Reading the interface between a minibinder and a DUF2185 protein

The target is a bacterial protein containing a DUF2185 domain. Its sequence, which may be just one domain of the protein, is: MAQRPTADFPPGYALASKRVAQQRRPVRFMYRESPDNEQDSGWRFFSGDEDQTYADDPDNIGLYSVGTIAEIDPSVIPFLNTEPPCAFERDRVDQSFRASEGYDFTPEELG

The starting binder is a helical miniprotein of 64 residues: MLSLEEFIDFIVDKDVTAKEIKELIEILVDAIEKKEFDDERYYEYLEFLKNIYEKLERKFRRRR

Predicted starting complex, target first:
Amino acid sequence: MAQRPTADFPPGYALASKRVAQQRRPVRFMYRESPDNEQDSGWRFFSGDEDQTYADDPDNIGLYSVGTIAEIDPSVIPFLNTEPPCAFERDRVDQSFRASEGYDFTPEELG
Amino acid sequence: MLSLEEFIDFIVDKDVTAKEIKELIEILVDAIEKKEFDDERYYEYLEFLKNIYEKLERKFRRRR
Repeated sequence: MAQRPTADFPPGYALASKRVAQQRRPVRFMYRESPDNEQDSGWRFFSGDEDQTYADDPDNIGLYSVGTIAEIDPSVIPFLNTEPPCAFERDRVDQSFRASEGYDFTPEELG
Repeated sequence: MLSLEEFIDFIVDKDVTAKEIKELIEILVDAIEKKEFDDERYYEYLEFLKNIYEKLERKFRRRR
């Protein structure tokens, strides 16, 4: 019955594709860059089915609380306190996330 | 008057688009130019909105 609270992750907002946030698709790719400000967690979440044209459209990305994304896909929660820069991916939603060691952060993402 | 944190909370989780953020920037600029508002807090909102707009226009690279 008793569960530990699930609020053990950074406060603030993240960026997420609207496929995650509006269509409530699970996360298959996420990364954390240096925060833009004190309220920015640095997290960016994607469902993994966005092609580059979709991801390049700024109207397809939005601001959401980290808690909103965690409610949609609780499997991200164990990773949320990972220090930036970091990236995680999985090929299928029933798999565990693995470190995305080939993700090449830009200088802006590194801060 | 909202603190910056409260202002950001007003935007977060509202499915605000980059176009809407640009419109908010334009509204704030116009209000400041017309002296309708002389609270320095409006400059803080503007700085935040401009930073977010630039971030949203950035190319997000999906790995894979």

The site centres on the target's Tyr13, Leu15, Phe46, Ile61, Leu63 and Tyr64, with acidic residues such as Glu33, Asp36 and Asp56 nearby. The binder meets it mainly through the loop after its first helix, its third helix and an arginine-rich tail. All structures and binding outcomes here are computational predictions, and none comes from an assay. Each round alters the parent, meaning the best design so far, and substitutions carry forward only when the variant beats it.

Round 1 puts tyrosine in place of Ile8, in the first helix, and tryptophan in place of Asp13, in the following loop. The prediction is that binding is sharply down. Ile8 lay against target Tyr13 and Gln39, while Asp13 hydrogen-bonded to target Leu63, Ser65 and Thr68. The variant cannot be placed reliably on the target. Added bulk or lost hydrogen bonds could explain this, but neither substitution can be singled out.

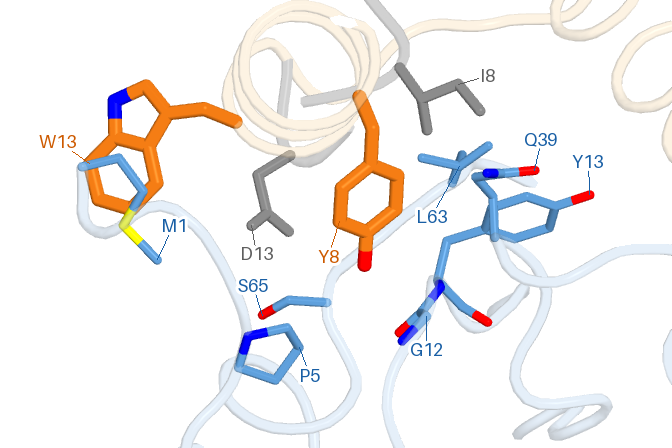
Tyrosine at 8 and tryptophan at 13 (orange) appear with the old side chains (gray) and target residues including Tyr13, Gln39, Leu63 and Ser65 (blue). Only one of the repeated predictions is pictured each time, with dashes for its possible hydrogen bonds; some don't hold up in repeat predictions, and the text doesn't count them.

In round 2, given methionine in place of Ile8 and glycine in place of the tail's Lys59, predicted binding stays level. Methionine rests on target Tyr13 and Gln39 as isoleucine did, so a flexible hydrophobic side chain seems acceptable. Glycine gives up most of the lysine's contact with target Asp56 at no evident cost.

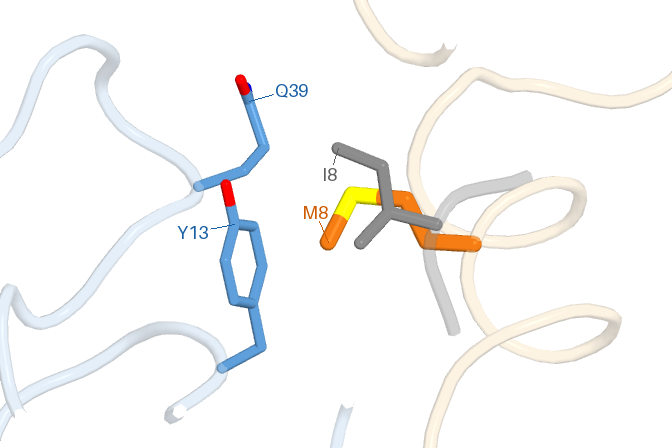
Methionine in place of Ile8 is shown with target Tyr13 and Gln39.

For the round 3 variant, with lysine in place of loop residue Val16 and glutamine in place of the terminal Arg64, computed affinity holds steady. The lysine only grazes target Lys18. Arg64 had a salt bridge to target Glu89 but also sat near target Arg98, so removing it may cancel an attraction and a repulsion together.

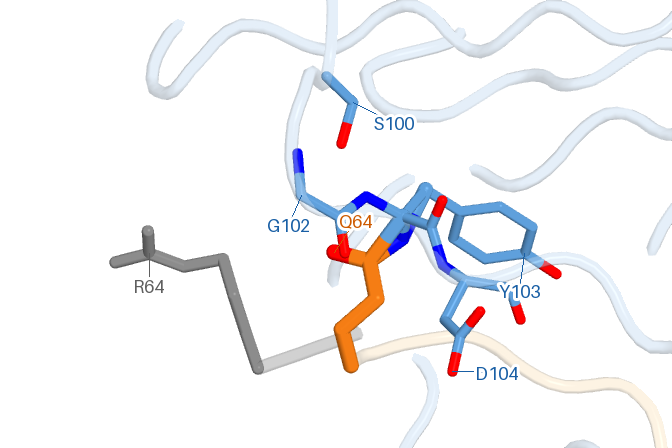
Glutamine in place of Arg64 is shown near target Tyr103 and Asp104, with the old binder overlaid on the new pose.

The round 4 variant, with lysine in place of Arg61 in the tail, shows unchanged predicted binding. The arginine's hydrogen bond to the backbone of target Asp104 disappears, and lysine merely brushes target Phe29 and Tyr103. That bond appears dispensable, at least with the charge retained.

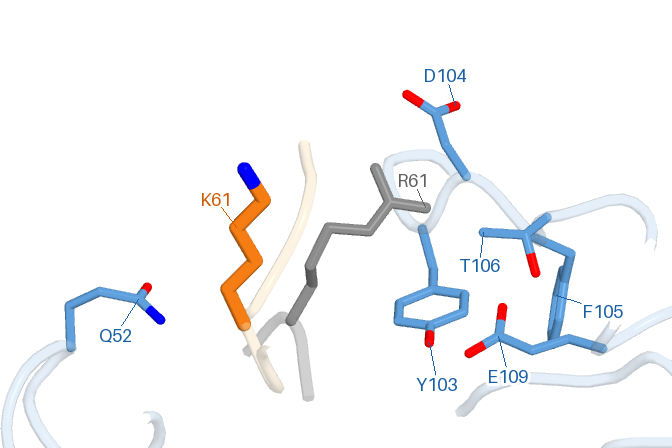
Lysine in place of Arg61 is shown with target Tyr103, Asp104 and Glu109.

Round 5 puts glutamine in place of Lys55, in the third helix, and proline in place of Lys59. The prediction is that binding is up, and this becomes the parent. Lys55 formed salt bridges with target Glu33 and Asp36 but lay near the positive Arg44. Glutamine, whose neutral amide both donates and accepts hydrogen bonds, bonds to target Tyr13, Asp36 and Asp40, and binder Arg58 gains a salt bridge to that same Asp36. Proline hardly meets the target but may stiffen the tail. Either substitution, or both, could be responsible.

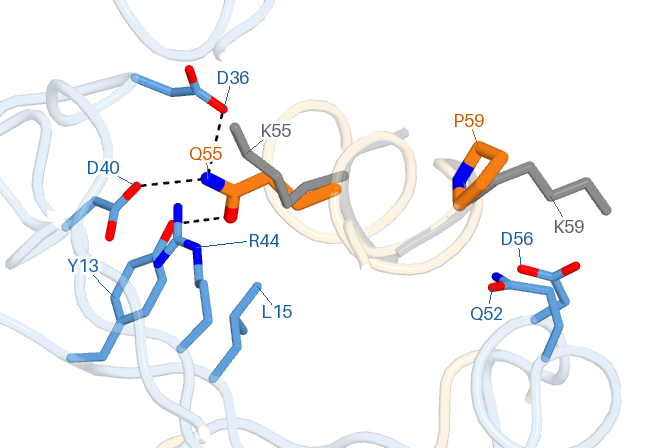
Glutamine at 55 and proline at 59 are shown with target Tyr13, Asp36, Asp40, Arg44 and Asp56.

In round 6, given asparagine in place of loop residue Val12 and lysine in place of Pro59, modelled binding drops. Valine nestled among target Tyr13, Leu63, Tyr64 and Ser65, whereas asparagine keeps only Tyr64. A polar amide probably suits this largely hydrophobic spot poorly, though losing the proline may also matter.

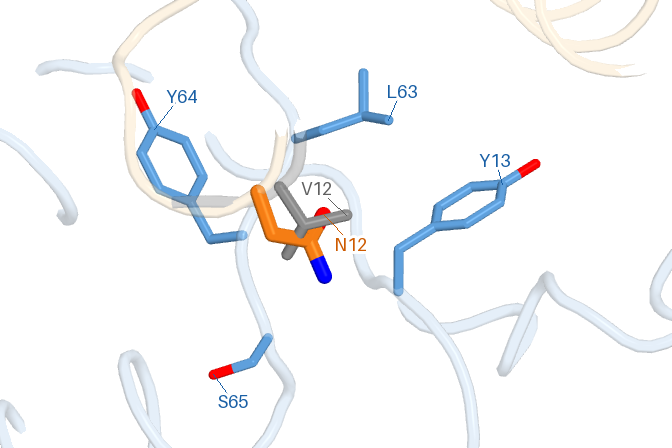
Asparagine in place of Val12 is shown with target Tyr13, Leu63, Tyr64 and Ser65.

For the round 7 variant, with arginine in place of Val29 in the second helix, predicted affinity holds steady. Neither side chain makes lasting contact with the target, which probably explains why the extra length and charge matter so little.

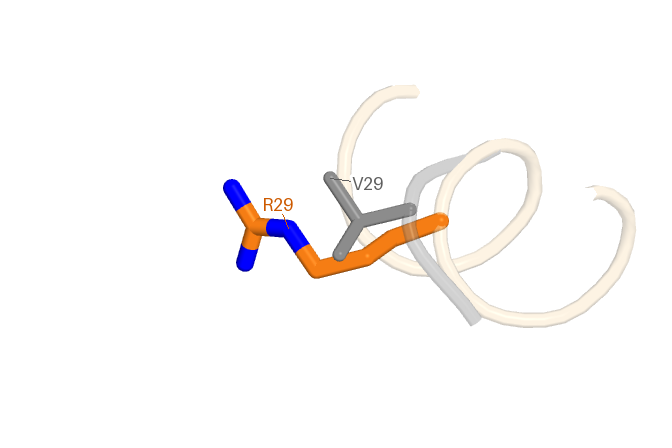
Arginine in place of Val29 is shown with no target residue near enough to draw.

The round 8 variant, with valine in place of loop residue Thr17 and glutamate in place of Lys50 in the third helix, shows unchanged computed binding. Valine settles against target Asp59, which threonine only skimmed, without a net benefit. The charge reversal at 50 falls outside the interface.

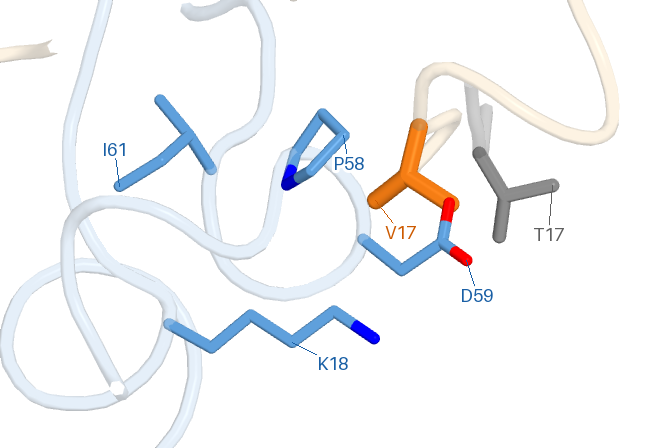
Valine in place of Thr17 is shown with target Lys18, Pro58, Asp59 and Ile61.

Round 9 puts glutamine in place of Ile8 and leucine in place of Val16. The prediction is that binding is down. Glutamine keeps isoleucine's contact with target Gln39 and even adds a hydrogen bond. However, the backbone bond to target Leu63 passes from binder Asp13 to Leu16, and binder Val12 and Asp13 leave target Tyr64. This rearrangement may cost more than the new bond supplies.

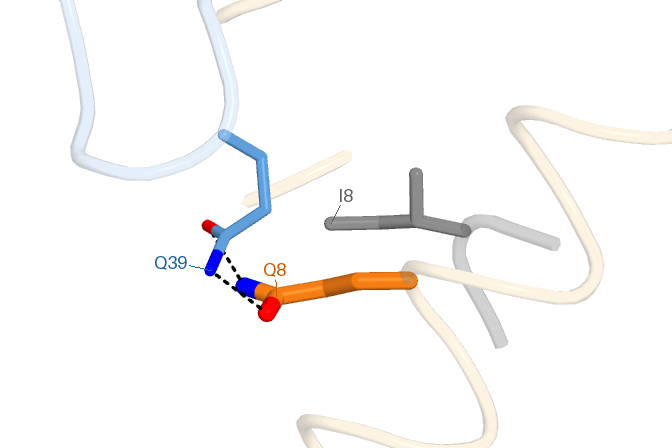
Glutamine in place of Ile8 is shown with target Gln39.

In round 10, given serine in place of Ile11 in the first helix, predicted binding drops. Isoleucine touched target Leu63 only lightly, yet with serine that contact goes, and binder Val12 and Leu56 lose theirs with Leu63 too. Ile11 probably supports a hydrophobic cluster that a small polar residue cannot hold together.

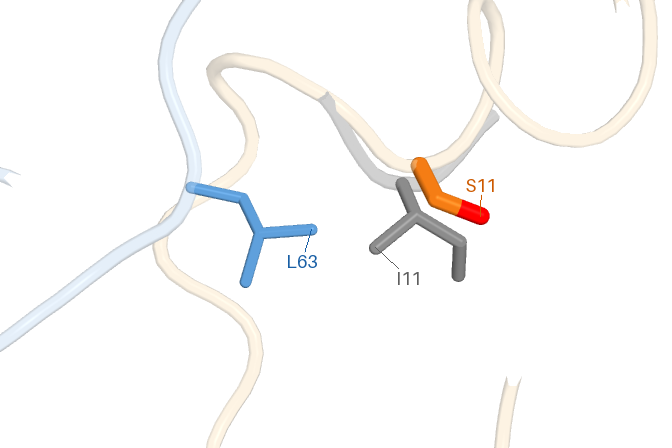
Serine in place of Ile11 is shown with target Leu63.

For the round 11 variant, with serine in place of Arg58 just beyond the third helix, computed affinity declines. Serine has neither the reach nor the charge to keep the salt bridges to target Glu33 and Asp36. Binder Phe60 also comes away from target Leu15 and Ile61, suggesting that the arginine helps position the tail.

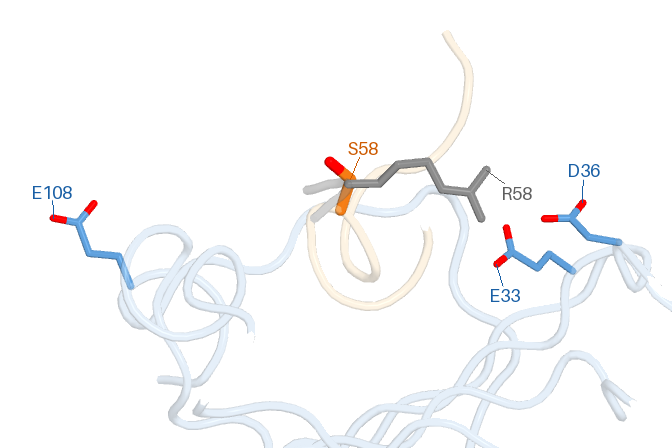
Serine in place of Arg58 is shown with target Glu33, Asp36 and Glu108.

The round 12 variant, with asparagine in place of loop residue Asp15 and valine in place of the tail's Phe60, shows greatly reduced predicted binding. The phenyl ring spanned target Leu15, Phe46 and Ile61, and of these valine reaches only Phe46. Asparagine loses the aspartate's hydrogen bonds to target Gln22 and Tyr64. An underfilled hydrophobic patch is a plausible cause, although the two effects cannot be separated.

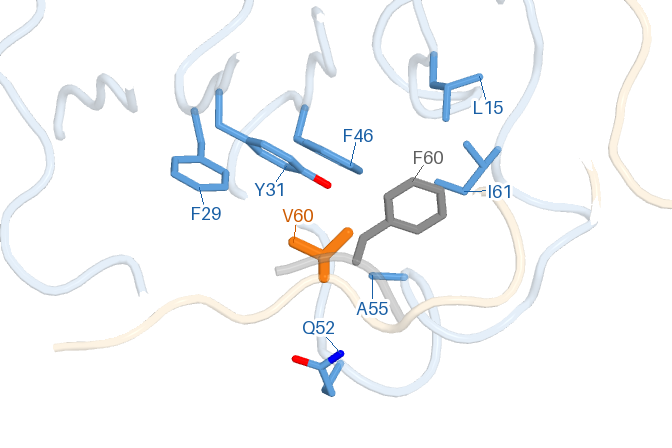
Valine in place of Phe60 is shown with target Leu15, Phe46, Gln52 and Ile61.

Round 13 puts leucine in place of Val16 and valine in place of Thr17. The prediction is that binding is flat. Leu16 gains a backbone bond to target Leu63, and Val17 lies against target Lys18, Asp59 and Ile61. Losses elsewhere, including the salt bridge from binder Arg58 to target Asp36, may offset these gains. Leucine's being tolerated here casts suspicion on the glutamine in round 9.

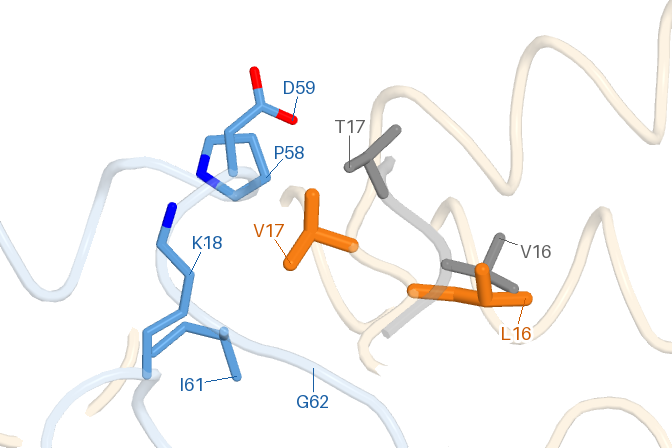
Leucine at 16 and valine at 17 are shown with target Lys18, Asp59, Ile61 and Gly62.

In round 14, given leucine in place of Val12, modelled binding drops. Leucine keeps target Leu63, Tyr64 and Ser65 but loses Tyr13, and neighbouring binder Asp13 loses its bonds to the target backbone. Since both side chains are hydrophobic, shape is the likely problem, with the longer one displacing the loop.

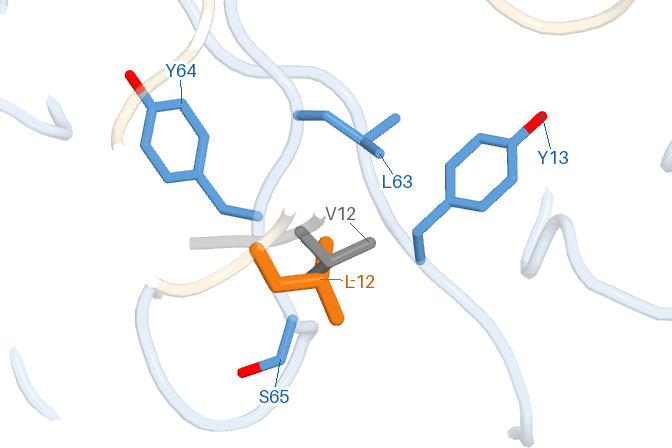
Leucine in place of Val12 is shown with target Tyr13, Leu63, Tyr64 and Ser65.

For the round 15 variant, with valine in place of Thr17 and leucine in place of Phe48 in the third helix, predicted affinity improves, and both pass into the new parent. Phenylalanine leaned on target Tyr13. Leucine instead meets target Asn37 and Gln39, and binder Asn51 gains a hydrogen bond to Asn37, perhaps because the helix now fits this target loop better. Val17 again contacts target Asp59. It brought no net gain in earlier pairings, which points toward leucine without isolating it.

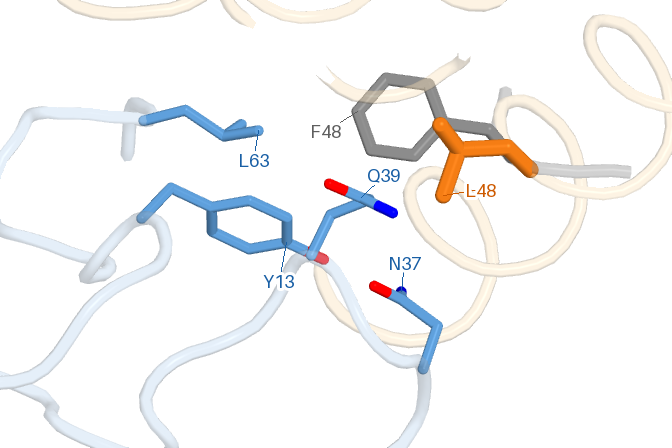
Leucine in place of Phe48 is shown with target Tyr13, Asn37, Gln39 and Leu63.

The round 16 variant, with glutamine in place of Ile8 and alanine in place of Val12, shows greatly reduced computed binding. Glutamine loses isoleucine's light touch on target Tyr13 and Gln39. Where valine sat against target Tyr13, Tyr64 and Ser65, alanine scarcely reaches Leu63 and Tyr64. Removing hydrophobic surface from two nearby positions may loosen this part of the binder.

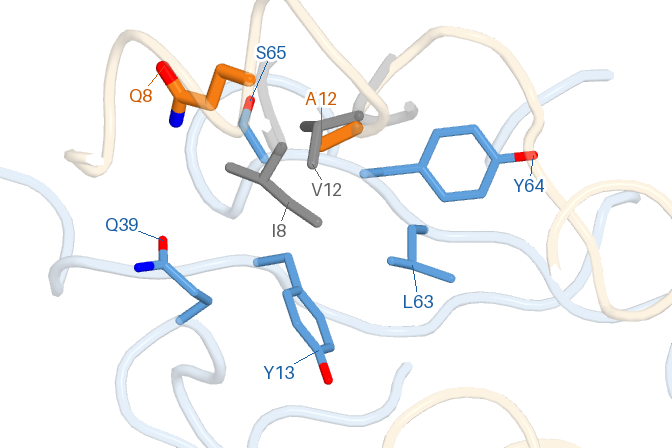
Glutamine at 8 and alanine at 12 are shown with target Tyr13, Gln39, Leu63 and Tyr64.

Round 17 puts leucine in place of Ile11 and glycine in place of Asp15. The prediction is that binding is flat. Leucine preserves the contact with target Leu63 that serine could not. Glycine gives up target Gln22 and the hydrogen bond to Tyr64, which hints that losing Phe60 mattered more in round 12. The backbone bond to target Leu63 shifts from binder Asp13 to Val16, so that shift is not always harmful.

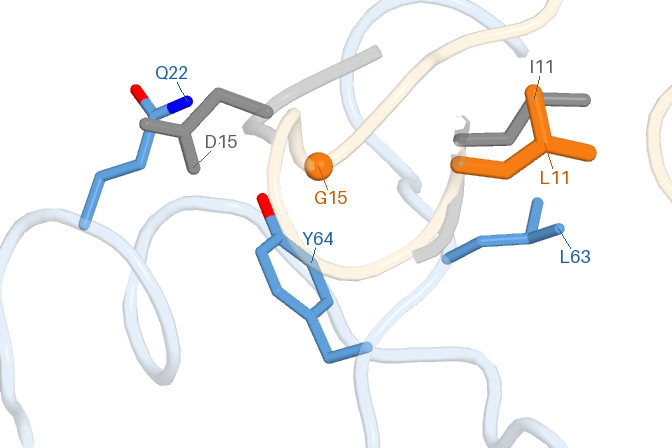
Leucine at 11 and glycine at 15 are shown with target Gln22, Leu63 and Tyr64.

In round 18, given lysine in place of Glu5 in the first helix and alanine in place of Val12, predicted binding stays level. Position 5 only brushes target Gln39 either way. Alanine keeps just target Tyr64, but binder Leu4 and Ile8 settle onto target Gln39 and may compensate. The loss in round 16 therefore probably reflects the glutamine or the combination.

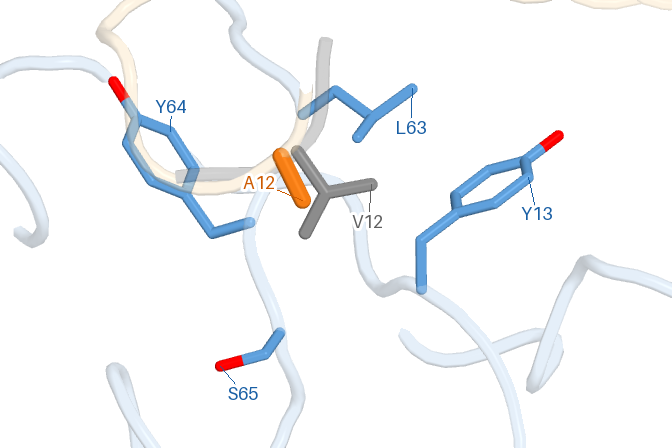
Alanine in place of Val12 is shown with target Tyr13, Leu63, Tyr64 and Ser65.

For the round 19 variant, with tryptophan in place of Glu57 at the end of the third helix, computed affinity improves, and the substitution is kept. Glutamate hardly reached target Pro58, whereas tryptophan rests against it. Aromatic rings pair well with proline rings, a likely source of the gain. Removing a negative charge near an acidic surface may also help, as may a new salt bridge from binder Arg61 to target Glu109.

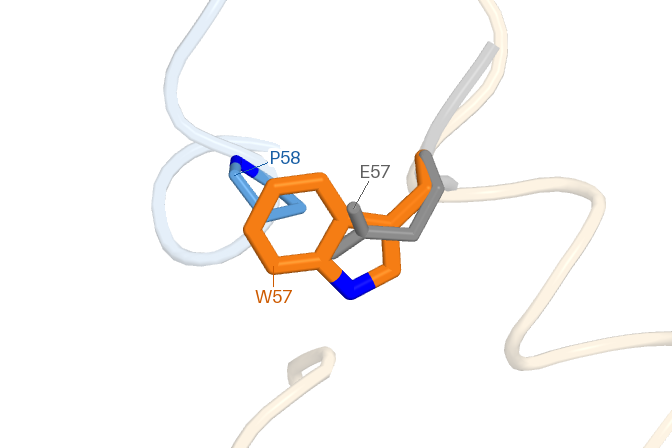
Tryptophan in place of Glu57 is shown with target Pro58.

This variant is the best overall and is predicted to bind far better than the starting design. It carries Val17, Leu48, Gln55, Trp57 and Pro59, and its sequence is: MLSLEEFIDFIVDKDVVAKEIKELIEILVDAIEKKEFDDERYYEYLELLKNIYEQLWRPFRRRR

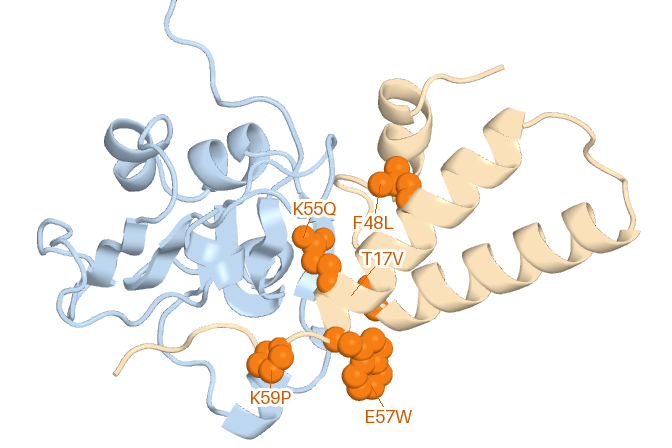
The whole final complex is shown with the target in pale blue, the binder in pale orange and the side chains that differ from the start as orange spheres.

The predictions favor a binder that covers the target's hydrophobic centre with side chains of fitting size. Binder Ile11, Val12, Ile52 and Leu56 gather around target Leu63, and binder Phe60 spans target Leu15, Phe46 and Ile61. Position 11 accepts isoleucine or leucine. Valine is the safest choice at 12, where leucine does worse and alanine passes in only one setting. Binder Asp13 supplies hydrogen bonds alongside, although it is never changed alone.

Around that centre, the predictions favor arginine at binder position 58 for target Glu33 and Asp36, and tryptophan at 57 for target Pro58. With less certainty, because they arrive in pairs of substitutions, they favor a neutral hydrogen-bonding glutamine at 55 with proline at 59, and leucine at 48 with valine at 17. Binder positions 5, 29, 50 and 64 appear tolerant. The changes to avoid are serine at 11 or 58 and, judging from paired substitutions, polar amides at 8 or 12, bulky aromatics at 8 and 13 together, and a small side chain at 60.